Mutations in a minibinder against a Streptomyces STAS domain-containing protein

A leucine on a helix of the target, a STAS domain-containing protein from Streptomyces, marks this binding site. Prolines come just before it in the chain, and a run of arginines follows along the helix.

Target sequence: MLISHVFEDRVLHVTLLRDLDVAGRAAAALHIETLLSAHCPRHVRIQLPTTDPSPASLSVLARARRLCEGLGVPLSVVGPVRIGPRARPAAA

The binder has 68 residues and meets the site with its first and second helices.

Starting binder sequence: NPEKRMELAILLKAFPNLVKADTEQLKALAEAGDEEGYEKTAKEFAFDVEGVTGLIRELIRAIEAEEQ

Structure prediction before any mutation:
């Protein structure tokens, strides 16, 4: 509900489906921890739903980084999917 | 690497909002006299700052490594 994932080529891709609030923070953090334990990835990518993440979303990223650091796994943060006007410049 | 620079920009833009939100929450808890809530929030704030700072440092190192 709060996150989704894909595990391919030893990379765990986690997507925050929406920007988090305090109520969702613990569940999302636990879910990411569970995915790390289940997949043992060589690299984790966490995709944000916004370019302006909430404090709760940043908190979950901070926890995820600490878990990955302890496991020796690189973590990348990726911005939202580029859809709409910015992806289509008025070149004509 | 424009992707990594975008990731860095996202973290740098959002980081002040994290600091502001937690500072405002700590102020409200202190005003309410909620000592237990204040101490818990202060620990979480420090933890979050260290985590986000670490992400920023790792991104900077990665960008520098790609530039040699």
């Amino acid at each position: 509900m709060l996150i989704s994932h894909v595990f391919e080529d030893r990379v765990l891709h986690v997507t925050l489906l929406r920007d988090l609030d305090v109520a969702g923070r613990a569940a999302a953090a636990l879910h990411i921890e569970t995915l790390l334990s289940a997949h043992c990835p060589r690299h984790v990518r966490i995709q944000l739903p916004t370019t302006d993440p909430s404090p709760a979303s940043l908190s979950v990223l901070a926890r995820a980084r600490r878990l990955c650091e302890g496991l020796g796994v690189p973590l990348s943060v990726v911005g939202p999917v580029r859809i709409g006007p910015r992806a289509r410049p008025a070149a004509a | 690497n424009p992707e990594k620079r975008m990731e860095l920009a996202i973290l740098l833009k959002a980081f002040p909002n994290l600091v502001k939100a937690d500072t405002e929450q700590l102020k409200a808890l202190a005003e309410a006299g909620d000592e237990e809530g204040y101490e818990k929030t202060a620990k979480e704030f420090a933890f979050d700052v260290e985590g986000v700072t670490g992400l920023i440092r790792e991104l900077i190192r990665a960008i520098e490594a790609e530039e040699q």

All structures and binding outcomes here are computed predictions, and none comes from an experiment. Each variant is made from the running best, initially the starting binder, and compared with it.

1. Binder Asn17, in helix 1, only grazes target Asp52 and Pro55. What does N17K do? Prediction: Computed binding goes up, and the mutation is carried forward. Lys17 forms a salt bridge with target Asp52 and a hydrogen bond to the backbone of Pro53. Its length and positive charge probably help it engage this loop, at least in the present sequence context.

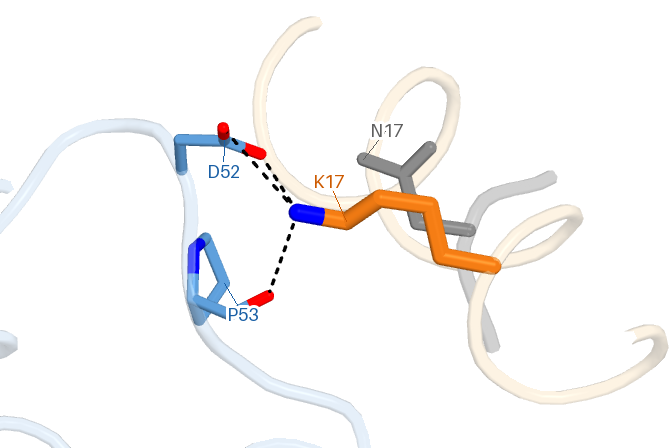
N17K, with the old side chain in gray, the new one in orange, and target Asp52 and Pro53 in blue. Each close-up shows one of several predicted models, with close polar atoms joined by dashes; the text goes by what most predictions agree on, which may be fewer bonds.

2. Binder Glu58, in helix 2, makes a salt bridge with target Arg65. How does E58H fare? Prediction: It is predicted to weaken binding greatly and is dropped. The binder can no longer be placed reliably on the target. Histidine is mostly uncharged at neutral pH, so losing the acidic partner for Arg65 is the likely cause.

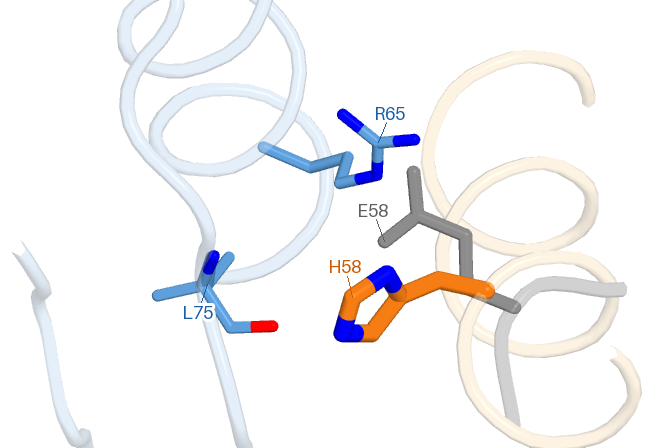
E58H, shown with target Arg65 and Leu75.

3. Binder Ala14, in helix 1, rests against target Pro53. What follows from A14W? Prediction: There is a large predicted loss, so alanine stays. No dependable bound structure emerges. The helix probably lies too close to the target here to admit an indole ring.

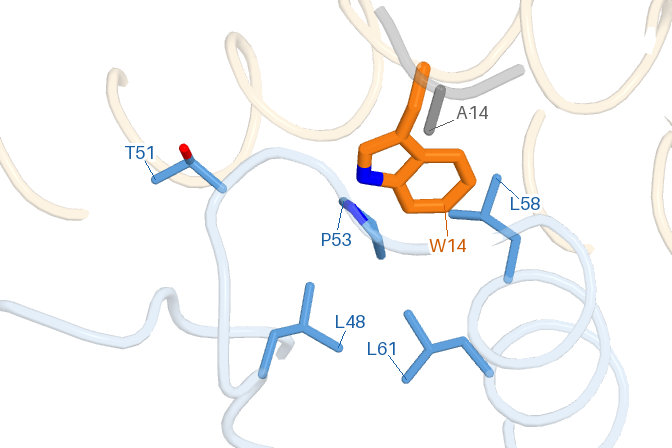
A14W, shown with target Leu48, Thr51, Pro53, Leu58 and Leu61.

4. Binder Phe15, in helix 1, lightly brushes target Leu58. What is the effect of F15L? Prediction: The mutation is predicted to be neutral and is not kept. Leu15 is just as marginal a contact. Elsewhere, binder Ala14 gains contact with target Leu58, while binder Glu44 loses its salt bridge to target Arg25. An aromatic ring seems unnecessary at position 15.

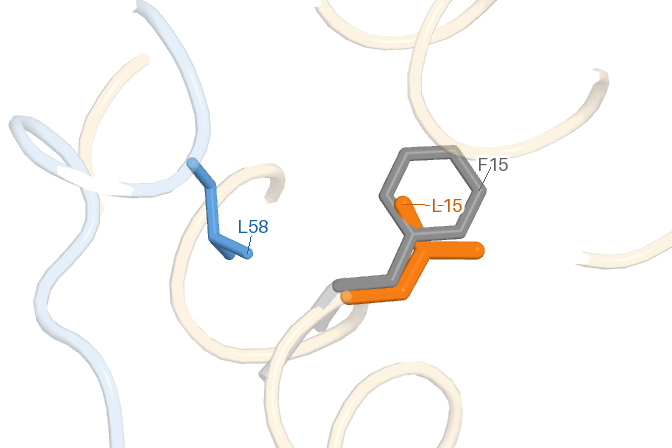
F15L, shown with target Leu58.

5. Binder Asp22, in helix 1, has no consistent contact with the target. What happens with D22Y? Prediction: Computed binding goes up sharply, and this variant becomes the running best. Tyr22 hydrogen-bonds to target Arg25. Binder Asp48 also meets target Ala62, while binder Leu55 parts from target Leu75. Tyrosine's longer reach may explain the gain, though removing the aspartate could also contribute.

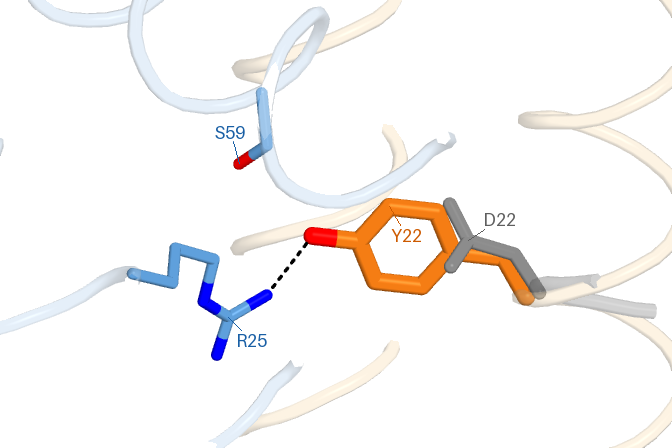
D22Y, shown with target Arg25 and Ser59.

6. Binder Glu7, in helix 1, lies against target Val77 and Val78 and hydrogen-bonds to the backbone of Gly79. How does E7Q compare? Prediction: This variant is expected to be a weaker binder, so glutamate remains. Gln7 touches Val77 and bonds to its backbone but gives up Val78 and Gly79. A carboxylate may suit the end of this strand better than an amide does.

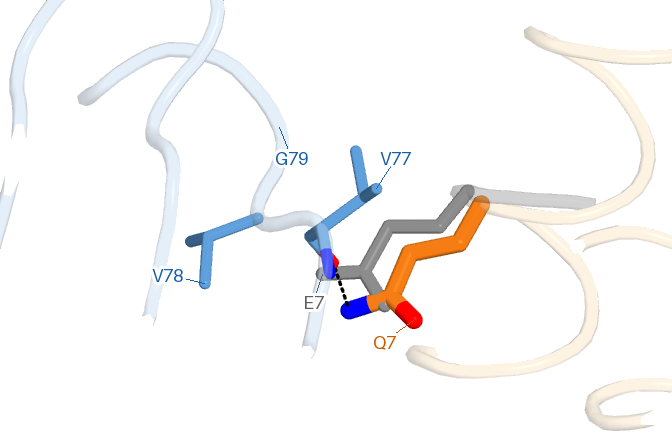
E7Q, shown with target Val77, Val78 and Gly79.

7. Binder Leu18, in helix 1, sits against target Pro55 and Leu58. What does L18F bring? Prediction: It brings a predicted loss and is set aside. Phe18 keeps those partners and reaches target Ser59, but binder Lys17 loses its hydrogen bond to the backbone of target Pro53. The larger ring may nudge the neighboring residues out of position.

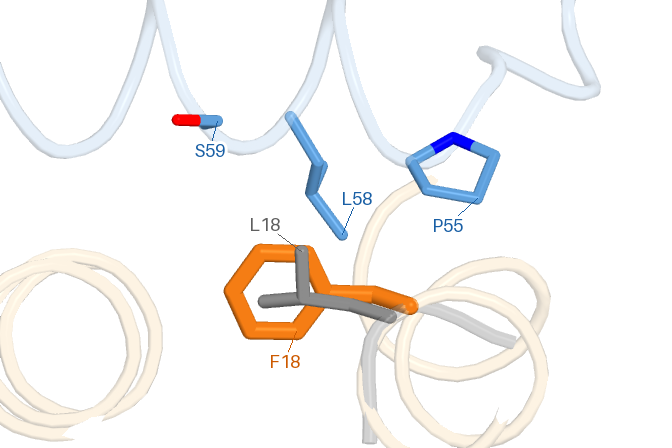
L18F, shown with target Pro55, Leu58 and Ser59.

8. The methyl group of binder Ala14 touches target Pro53. How does A14R turn out? Prediction: It is predicted to be strongly deleterious, and the running best stands. The bound arrangement is too uncertain to interpret. Arginine and tryptophan differ in chemistry but are both large, which suggests that space is the limit here.

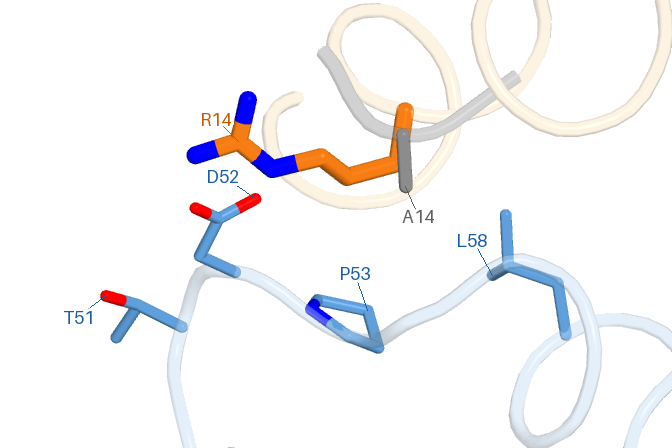
A14R, shown with target Thr51, Asp52, Pro53 and Leu58.

9. Binder Leu55, in helix 2, nestles among target Leu61, Arg65 and Val77. What comes of L55Q? Prediction: Computed binding goes down steeply, and leucine is retained. No trustworthy model of the complex results. A polar amide is probably a poor match for this largely hydrophobic patch between the target's helix and strand, where it would shed water with little in return.

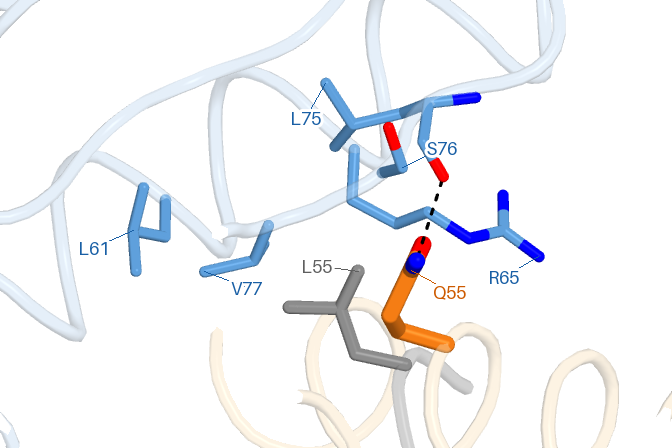
L55Q, shown with target Leu61, Arg65, Leu75, Ser76 and Val77.

10. Binder Phe15 makes only glancing contact with target Leu58. What does F15W do? Prediction: The variant is expected to be a much weaker binder and is discarded. Trp15 also just skims Leu58, so the contacts do not explain the result. Since leucine is tolerated, one possibility is that tryptophan crowds the binder's own fold.

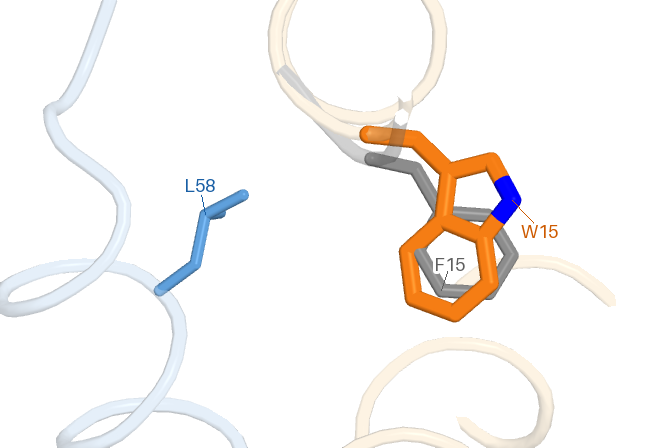
F15W, shown with target Leu58.

11. Binder Val52, in helix 2, leans on target Leu58. What is the outcome of V52A? Prediction: It is predicted to strengthen binding and joins the running best. Ala52 still touches Leu58. The backbone of binder Phe47 gains a hydrogen bond to target Arg66, and binder Leu55 regains target Leu75, although binder Asp48 leaves target Ala62. The smaller side chain may let helix 2 settle more favorably.

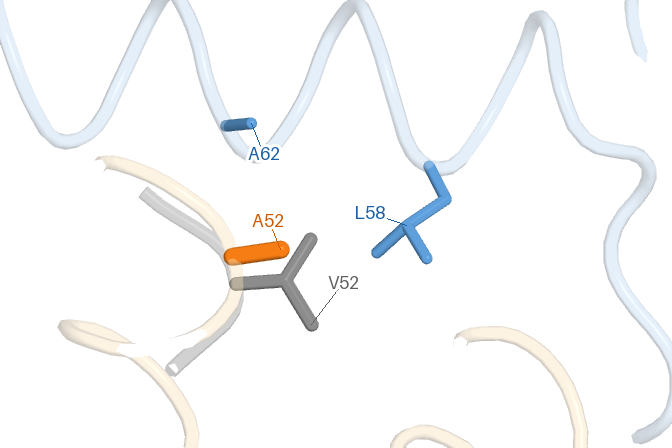
V52A, shown with target Leu58 and Ala62.

12. Binder Ile10, in helix 1, contacts target Thr51 and Pro53, while binder Glu50, in helix 2, lies against target Arg66. How does I10Y/E50S fare? Prediction: The pair gives a large predicted loss, and neither mutation is kept. Tyr10 retains Thr51 but trades Pro53 for target Gly79 and Pro80, and Ser50 hydrogen-bonds to Arg66. Binder Leu55 loses target Val77, and binder Phe47 loses its backbone bond to Arg66. Added bulk at position 10, lost charge at position 50, or both could be responsible.

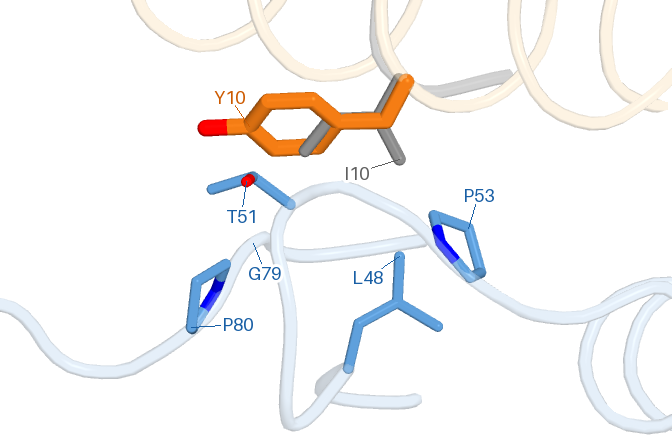
I10Y, shown with target Leu48, Thr51, Pro53, Gly79 and Pro80.

13. In helix 2, binder Phe47 rests on target Arg63 and Arg66, with its backbone bonded to the latter, and binder Glu58 pairs with target Arg65. What happens with F47D/E58D? Prediction: Together they are predicted to be beneficial, and both are carried forward. Asp47 forms a salt bridge with Arg66, and Asp58 preserves the one with Arg65, which also bonds to the backbone of binder Gly54. Binder Tyr22 and Glu44 lose their links to target Arg25. A better charge match with the arginine-rich helix is plausible, but neither mutation can be credited alone.

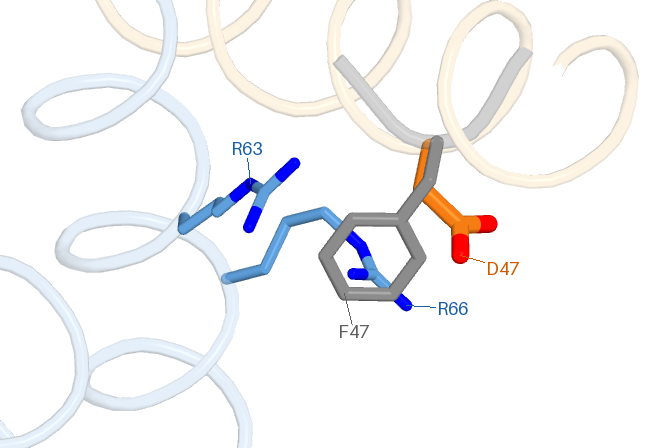
F47D, shown with target Arg63 and Arg66.

14. Binder Met6, in helix 1, scarcely reaches target Gly79. What is the effect of M6Q? Prediction: Computed binding stays about level, and methionine remains. Gln6 brushes target Thr51 instead. The position is probably too peripheral for this exchange to matter.

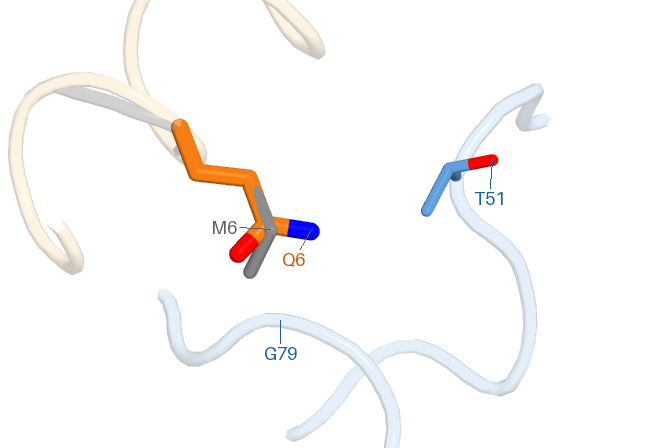
M6Q, shown with target Thr51 and Gly79.

15. Binder Lys17 pairs with target Asp52 and bonds to the Pro53 backbone, while binder Leu18 contacts target Pro55 and Leu58. How does K17M/L18V compare? Prediction: The combination is predicted to weaken binding and is not adopted. Met17 lies on Pro55, Val18 keeps leucine's partners, and binder Lys13 takes over the salt bridge to Asp52. Binder Ala14 and Ala52 lose touch with target Pro53 and Leu58, respectively. The close fit may be disturbed, though the separate effects of the mutations are unresolved.

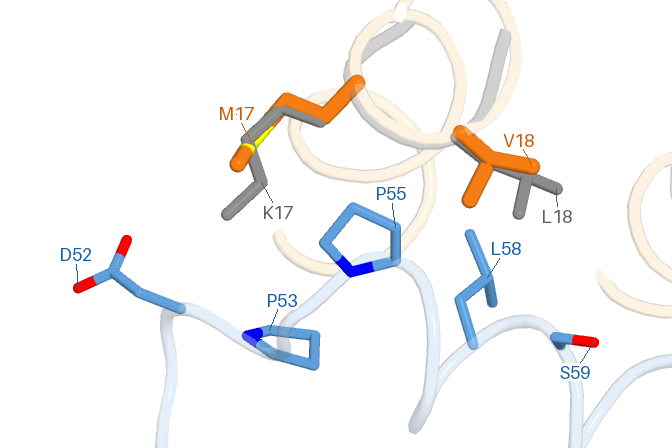
K17M/L18V, shown with target Asp52, Pro53, Pro55, Leu58 and Ser59.

16. Binder Met6 has only a faint contact with target Gly79. What follows from M6S? Prediction: The change is predicted to be neutral, leaving the running best as it is. Ser6 makes no lasting contact with the target. As with glutamine, this suggests that the interface depends little on this side chain.

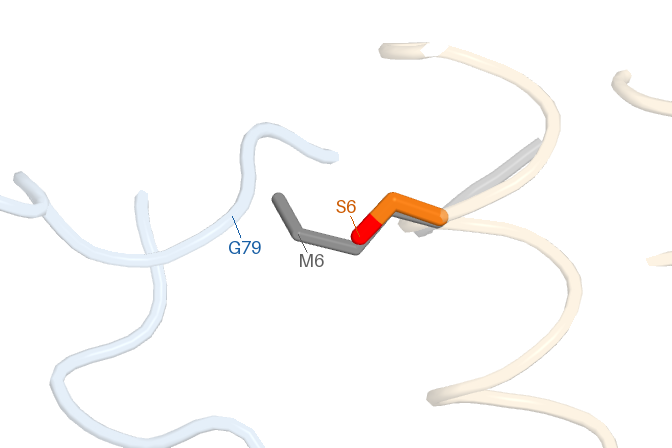
M6S, shown with target Gly79.

17. Binder Lys17 holds its salt bridge to target Asp52 and its hydrogen bond to the Pro53 backbone. What does the reversion K17N do? Prediction: Computed binding is essentially unchanged, and lysine stays. Asn17 loses those interactions and only grazes target Pro55, so the contacts do not account for the outcome. The mutations adopted since variant 1 may have made the lysine dispensable.

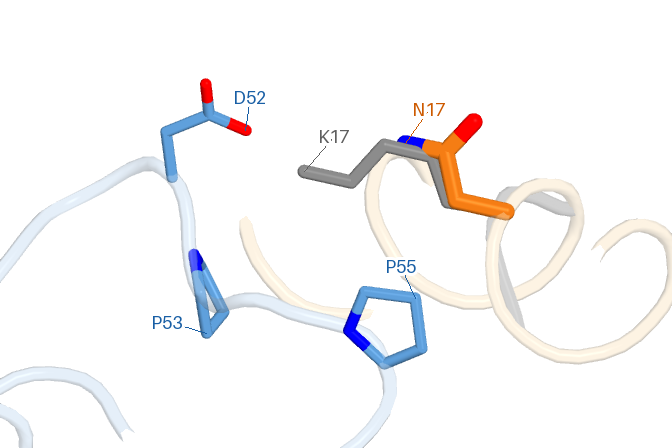
K17N, shown with target Asp52, Pro53 and Pro55.

The overall best is variant 13, which carries N17K/D22Y/F47D/V52A/E58D. It is expected to be a much stronger binder than the starting design, and its interface is modelled with confidence.

Final binder sequence: NPEKRMELAILLKAFPKLVKAYTEQLKALAEAGDEEGYEKTAKEFADDVEGATGLIRDLIRAIEAEEQ

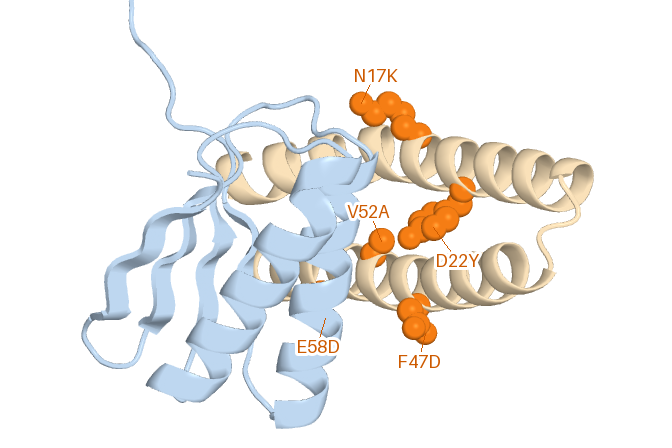
The whole final complex, with the target in pale blue, the binder in pale orange and the side chains that differ from the start as orange spheres.

Against this target, the predictions favor an acidic helix 2 facing the arginines. Binder Asp47, Asp48 and Asp58 pair with target Arg66, Arg63 and Arg65, respectively, and binder Glu50 also engages Arg66. Either acid appears suitable at binder position 58. Next to these charges, the predictions favor aliphatic packing: binder Leu55 against target Leu61 and Leu75, binder Leu18 against target Pro55 and Leu58, and probably binder Ile10 against target Thr51 and Pro53. Alanine is preferred at binder positions 14 and 52.

Elsewhere in helix 1, the predictions favor Glu7 beside the target's strand and tyrosine over aspartate at position 22, although the tyrosine's hydrogen bond is absent from the final model. Binder Lys17 helps only in some contexts, and position 6 tolerates the polar replacements tried. In the binder, the predictions argue against bulky residues at 14, tryptophan at 15, phenylalanine at 18, glutamine at 7 or 55 and histidine at 58, as well as the combinations I10Y/E50S and K17M/L18V.